The binder covers a largely helical surface of its target, a winged helix-turn-helix domain-containing protein. Tryptophan and leucine side chains occupy the middle, with charged residues beside them, a tyrosine-bearing loop at one end and a phenylalanine at the other.

Target sequence: MIDYKTLKHSENGMPTWDAFLGPMLKIATTKDEWIGRELDEAVVKEINLPEELANLRYASKYHDLVAINRAGWALSDLKLAGLLVSSRRSIYKISDSGKKILNKYGLNITRELVHSHTLSINENFKR

The starting design, an 83-residue minibinder: MTVDEAVALSNDERIDALVRVARENPPDVAVQFSLRVAYEAAGDPGIPPEDQLKSYDLMHALLDILARGPTAESIIAASERYR

Here is the predicted structure of the unmutated complex.
């Protein structure tokens, strides 16, 4: 169980999207493969938000849970970085690079670290 | 307009579409649409490499905007910066 209070957070106490990067890689290792939405939900559950944050929704007609949405953007950034890989539509697993990053940094995986990794491995983004 | 339709546009037309969506919709709706478009374009090998990189940078700027409370003005400014 991860203490959400130790994560980078907005003024209302909600973890920022990039605060989910480390927890997501950790939780990704607990199964061979994950349905992406279920991975998002599992990560949010693991950080054990208080009820008011867990139930916070955007006001718009989309009615998305804020925490799930933020976790989903962390998943997207990890996928672009190749730290999570997709074997088929909506199915994700941690890559060997993702395991190495998790082993080296633990839960302290920052957006800057992931950004640098993305630039280092993607020929389209080099330079 | 759908995310897939916006991703299929040229970069200039895609940015024009994001600007239009930001003007015509609530900011929290517009930022999520713009984020999805930027993410999909950043990962689309059919899009020119320089446009993929612009979309990747735009996605990160939009995530900052989402966290701080999106406004039409902030979404438009980010979209134009990465045109």
């Amino acid at each position: 169980m991860i203490d959400y209070k130790t994560l980078k957070h907005s003024e209302n106490g909600m973890p920022t999207w990039d605060a989910f990067l480390g927890p997501m890689l950790k939780i990704a290792t607990t199964k061979d493969e994950w349905i992406g939405r279920e991975l998002d939900e599992a990560v949010v559950k693991e950080i054990n938000l208080p009820e008011e944050l867990a139930n916070l929704r955007y006001a718009s007609k989309y009615h998305d849970l804020v925490a799930i949405n933020r976790a989903g953007w962390a998943l997207s950034d990890l996928k672009l970085a190749g730290l999570l890989v997709s074997s088929r539509r909506s199915i994700y697993k941690i890559s060997d690079s993702g395991k190495k990053i998790l082993n080296k940094y633990g839960l302290n995986i920052t957006r800057e670290l992931v950004h640098s990794h993305t630039l280092s491995i993607n020929e389209n983004f080099k330079r | 307009m759908t995310v897939d339709e916006a991703v299929a546009l040229s970069n200039d037309e895609r940015i024009d579409a994001l600007v239009r969506v930001a003007r015509e919709n609530p900011p929290d709706v517009a930022v999520q649409f713009s984020l999805r478009v930027a993410y999909e374009a950043a990962g689309d090998p059919g899009i020119p490499p320089e446009d993929q990189l612009k979309s990747y940078d735009l996605m990160h700027a939009l995530l900052d905007i989402l966290a701080r409370g999106p406004t039409a003005e902030s979404i438009i400014a980010a979209s134009e910066r990465y045109r």

Binder helix 3 runs from the target's Ser60 loop across Trp73 to Leu80. Helix 4 reaches from target Phe125 past His115 and Arg111 to Trp17 and Tyr58. All structures and binding outcomes here are computational estimates, and none has been measured. Each mutant is made from, and compared with, the best design so far, called the incumbent.

What does Q32I/A42V do on helix 3?

Prediction: The mutant comes out far behind. Binder Gln32 hydrogen-bonds to target Asn69 and Trp73, whereas isoleucine has no polar group and only grazes Tyr62. Val42 keeps alanine's contact with target Leu80, while binder Gln52 loses its hydrogen bond to Asn124. The missing bonds are a plausible cause, though the two mutations are not separated.

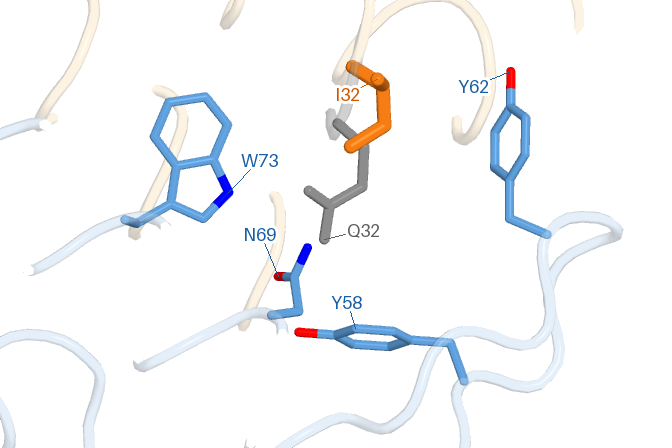
Q32I near target Tyr62, Asn69 and Trp73, with the old side chain in gray, the new one in orange and target residues in blue. The close-ups each come from a single predicted structure, whose polar contacts are dashed; a bond that most other predictions lack is treated as absent in the text.

How does L35K, also on helix 3, fare?

Prediction: It falls far behind the incumbent. Binder Leu35 rests against target Trp73, and with lysine there the complex cannot be modelled reliably. A charged tip probably suits this spot less well than a compact hydrocarbon.

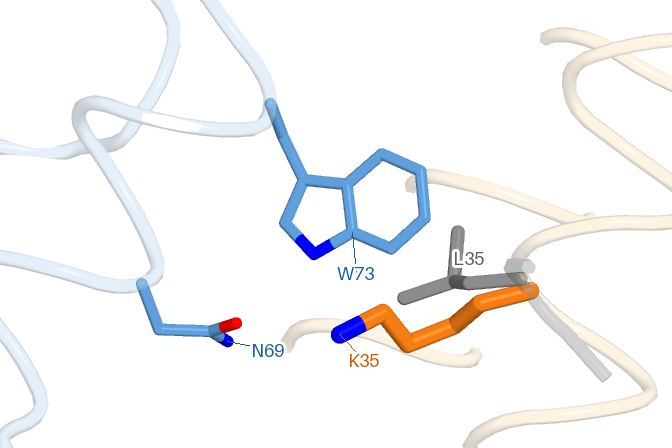
L35K beside target Asn69 and Trp73.

What about L35V/D64E, with one mutation in each contacting helix?

Prediction: This pair also comes out far behind, with no dependable bound arrangement. Valine may be too short to replace Leu35 against target Trp73, and glutamate lengthens the side chain that forms a salt bridge with target Arg111. Either change could be responsible.

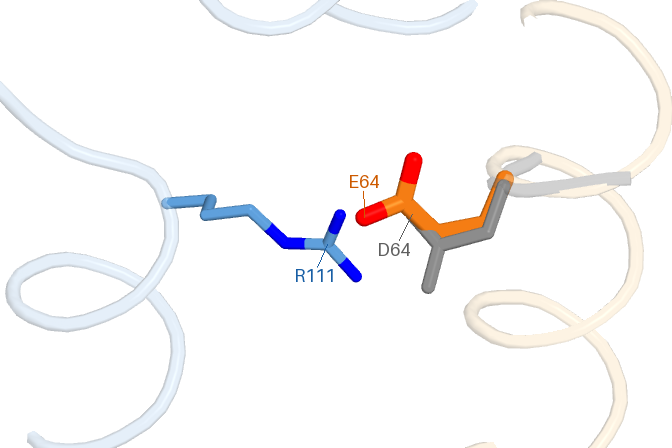
D64E and target Arg111, with the mutant laid onto the incumbent's pose.

What happens with L66Y on helix 4?

Prediction: The incumbent stays far ahead. Binder Leu66 touches target Tyr58, but the tyrosine lies against Trp73 instead. The binder shifts, and its Asp28 loses both its packing and its hydrogen bond with target Ser60. The larger ring seems not to fit the original arrangement.

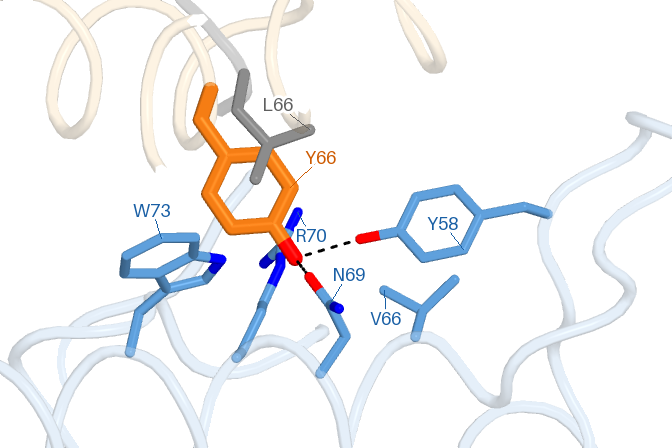
L66Y among target Tyr58, Asn69, Arg70 and Trp73.

How does helix 4 take L63P?

Prediction: The mutant lands far behind. Binder Leu63 nestles against target Trp17 and Trp73, while the proline version finds no convincing placement. Proline offers less hydrophobic reach and lacks the backbone NH that a helix uses, so both packing and fold may suffer.

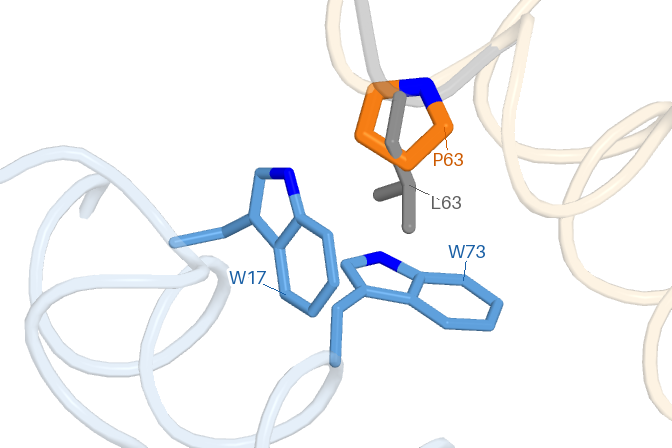
L63P overlaid on the incumbent's pose, with target Trp17 and Trp73.

And L53E, earlier in the same helix?

Prediction: It comes out far behind. Binder Leu53 lies against target Phe125, and the glutamate mutant yields no trustworthy complex. A carboxylate, which favors water, is probably a poor partner for that nonpolar ring.

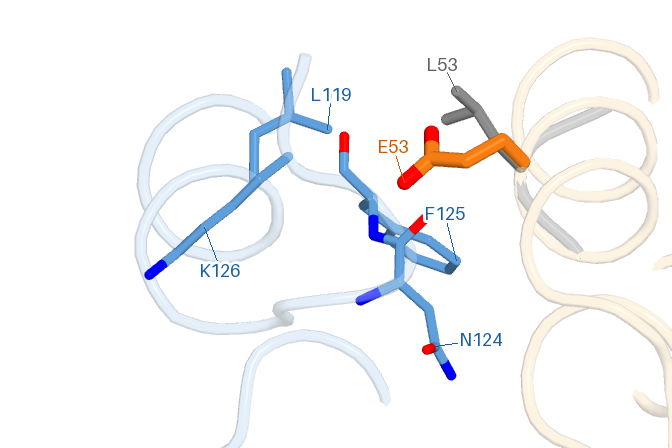
L53E overlaid on the incumbent's pose, near target Leu119, Asn124 and Phe125.

Where does L53V/L63N place?

Prediction: Far behind, again without a reliable model of the complex. Valine shortens the side chain facing target Phe125, and asparagine puts a polar amide where leucine meets target Trp17 and Trp73. Lost hydrophobic packing is a likely explanation, but each mutation's share is unknown.

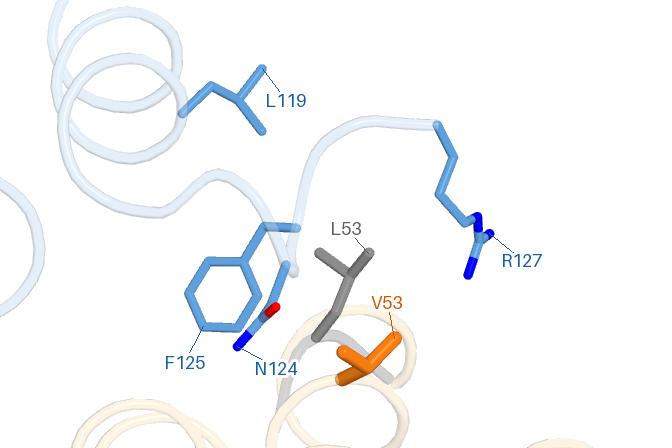
L53V with target Leu119, Asn124 and Phe125.

What follows from R36Y on helix 3?

Prediction: The mutant trails by a wide margin. Binder Arg36 lies along target Trp73, and with tyrosine the binder has no well-defined position. This site may prefer a flexible, positively charged chain, a common partner for an indole ring.

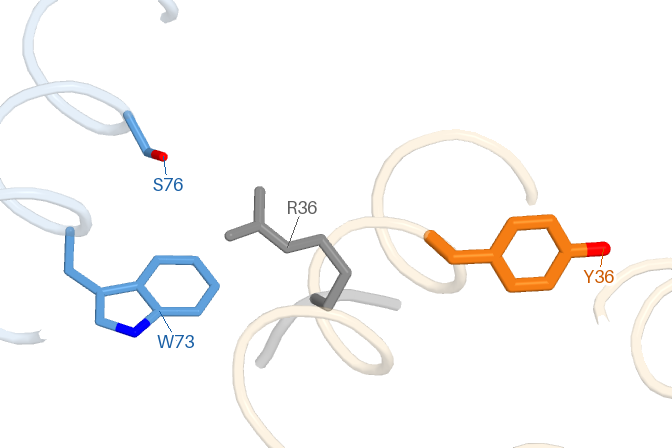
R36Y laid onto the incumbent's pose, beside target Trp73 and Ser76.

How does L66N compare on helix 4?

Prediction: It comes out ahead and becomes the incumbent. Binder Asn66 hydrogen-bonds to target Tyr58, where leucine offers only packing. Elsewhere, binder Gln52 trades its bond to Asn124 for contact with Phe125, and binder Val29 leaves Tyr62. Taken with L66Y, this suggests that a small polar side chain suits the position better than a bulky one.

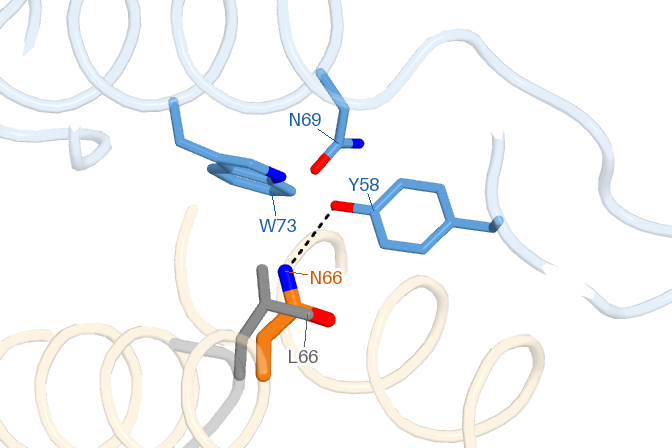
L66N with target Tyr58, Asn69 and Trp73.

With Asn66 in place, what does Q32M do?

Prediction: The mutant comes out behind. Methionine leans on target Tyr58, giving up glutamine's contact with Tyr62 and its hydrogen bonds to Asn69 and Trp73. This mutation stands alone, so it is clearer evidence than Q32I/A42V that the amide matters.

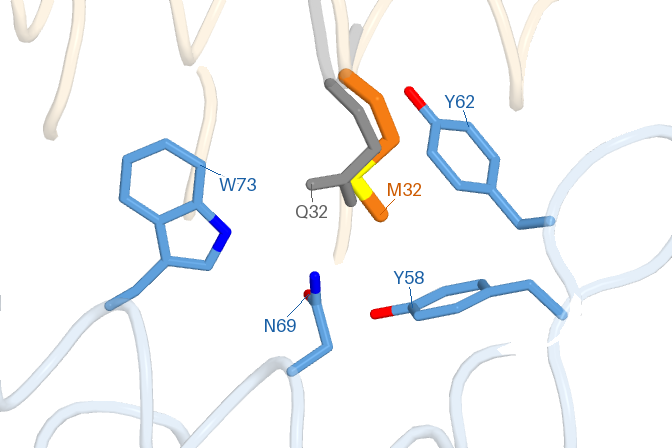
Q32M among target Tyr58, Tyr62, Asn69 and Trp73.

What comes of R36K/D57E, which preserves both charges?

Prediction: The pair moves ahead, and both mutations are carried forward. On helix 3, Lys36 lies against target Trp73 as arginine does. On helix 4, Asp57 scarcely reaches target His115, whereas Glu57, one carbon longer, packs against it and forms a hydrogen bond. That reach may explain the gain, although neither mutation is tested alone.

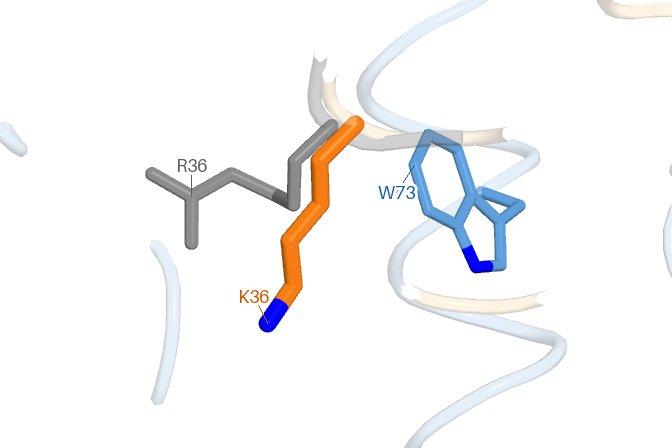
R36K beside target Trp73.

How does Q52S/Y56W fare on helix 4?

Prediction: It drops far behind. Ser52 retains the contact with target Phe125. Trp56 still touches target His115 and Thr118 and adds Leu119 and Phe125, but loses tyrosine's contact with Leu80 and hydrogen bond to Thr118. Binder Glu57 also parts from His115, and binder Pro49 from Asn124. New hydrogen bonds from the binder's backbone to target Asn124 and Arg127 apparently do not compensate. The larger ring may be disruptive, but the serine could contribute too.

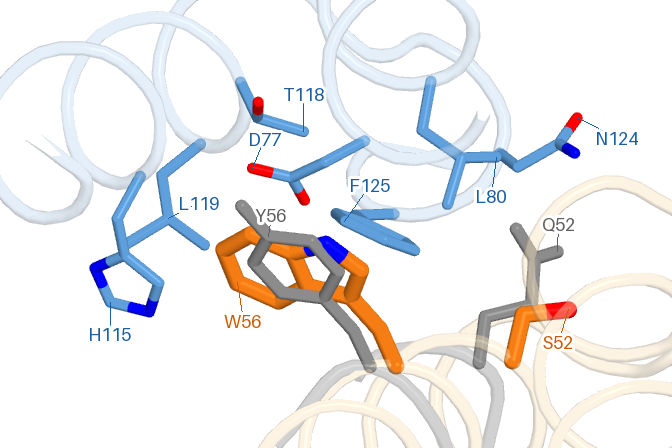
Q52S/Y56W with target Leu80, His115, Thr118, Leu119 and Phe125.

What does A67D do farther along helix 4?

Prediction: This mutant comes out ahead and takes over as incumbent. Binder Ala67 only brushes target Arg70. Aspartate forms a salt bridge with it, hydrogen-bonds to the backbone of Trp17 and packs against Thr16, Trp17 and Arg70, while its own backbone also bonds to Arg70. Binder Asp28 gains contacts with Tyr58 and Ala59, and binder His60 adds packing against Asp77. These gains appear to outweigh the nearby negative charge of target Asp18 and the loss of binder Ala42's contact with Leu80.

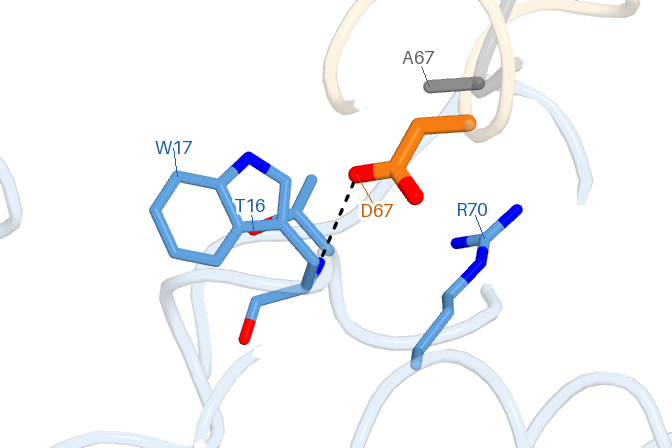
A67D with target Thr16, Trp17 and Arg70.

What happens when D28N removes a charge from helix 3?

Prediction: The two designs come out about level, and the incumbent stays. Asn28 still touches target Tyr58 but loses aspartate's packing against Ser60 and its hydrogen bonds to the backbone of Ala59 and Ser60. Binder Gln32 gains a bond to target Tyr62. The loop bonds may count for little, or the new one may offset them.

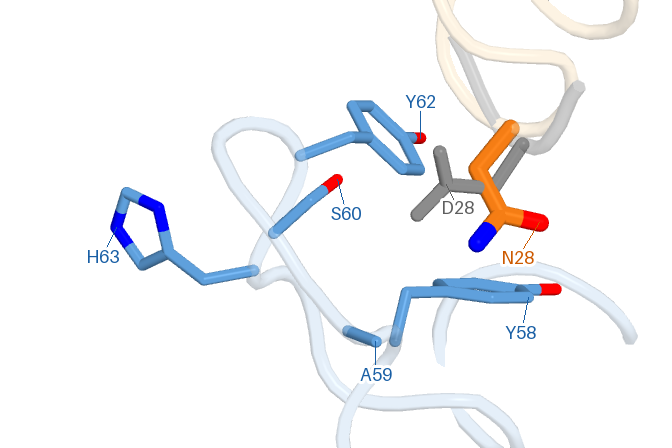
D28N near target Tyr58, Ala59, Ser60 and Tyr62.

And when D64M removes one from helix 4?

Prediction: The result is roughly a tie, so Asp64 is kept. Methionine only skims target Trp17 and Arg111, where aspartate makes a hydrogen bond and a salt bridge respectively. Meanwhile binder Gln52 moves from Phe125 to bond with Asn124, and binder Tyr56 picks up Leu119. The salt bridge seems dispensable in this setting.

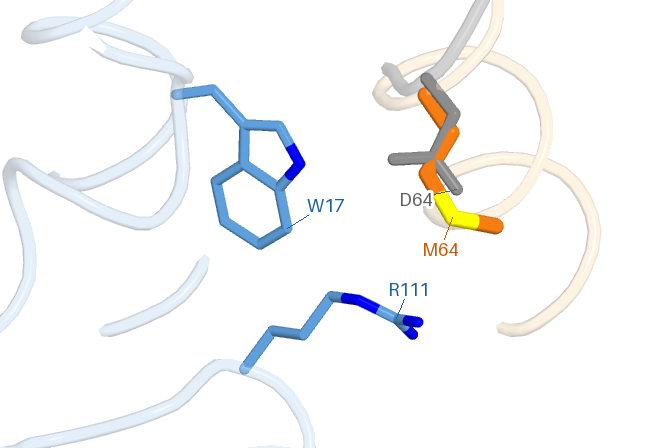
D64M with target Trp17 and Arg111.

Where does D28L/Q32H, on helix 3, place?

Prediction: It comes out far behind. Leu28 keeps only the contact with target Tyr58. His32 packs against target Tyr58 and Tyr62 and bonds to the latter, abandoning Asn69 and Trp73. New contacts from binder Tyr56 and His60, and relief of the like-charge pairing at target Asp18, do not rescue it. Since D28N sheds the same loop bonds at no clear cost, suspicion falls on losing Gln32, though leucine may carry its own penalty.

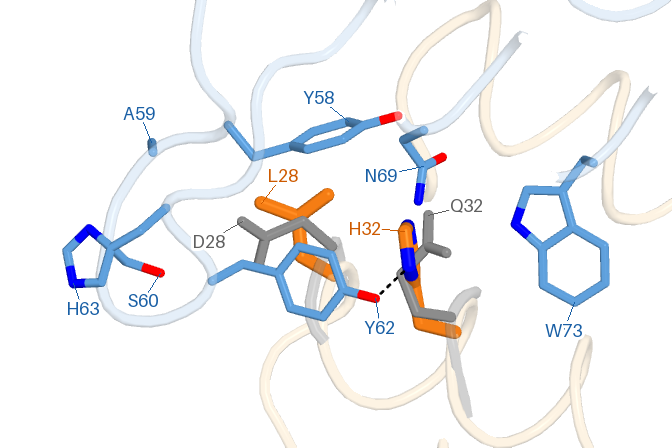
D28L/Q32H among target Tyr58, Ser60, Tyr62, Asn69 and Trp73.

The best design overall carries R36K/D57E/L66N/A67D. It comes out far ahead of the starting design in the prediction, and its interface is modelled with confidence.

Its sequence: MTVDEAVALSNDERIDALVRVARENPPDVAVQFSLKVAYEAAGDPGIPPEDQLKSYELMHALLDINDRGPTAESIIAASERYR

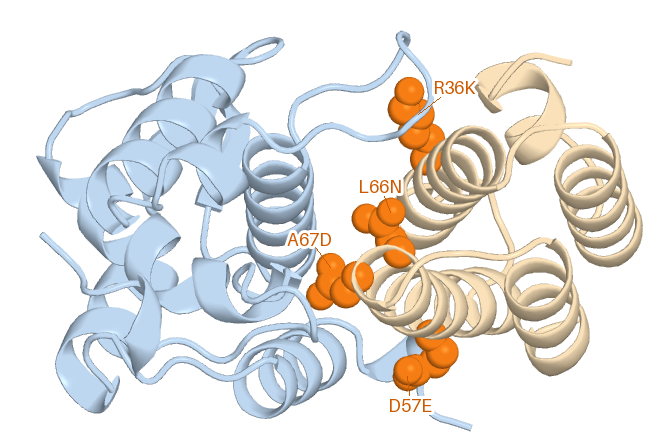
The whole final complex, with the target in pale blue, the binder in pale orange and the R36K/D57E/L66N/A67D side chains as orange spheres.

Against this target, the predictions favor a hydrophobic core of binder leucines: Leu35 on Trp73, Leu63 on Trp17 and Trp73, and Leu53 on Phe125. Binder Tyr39, Tyr56 and Met59 cover target Leu80, although positions 39 and 59 are untested and 56 is changed only in a pair.

Around that core, they favor polar side chains sized to reach a partner: binder Gln32 for Asn69 and Trp73, Asn66 for Tyr58 and Asn69, and Asp67 for Arg70 and the Trp17 backbone. A flexible, positive Lys36 on Trp73 and a Glu57 reaching His115 are favored together. Binder positions 28 and 64 look more forgiving, accepting asparagine and methionine respectively. The predictions argue against charging or shortening the core leucines, putting proline at 63, placing tyrosine at 36 or 66, combining Ser52 with Trp56, or giving up the amide of Gln32.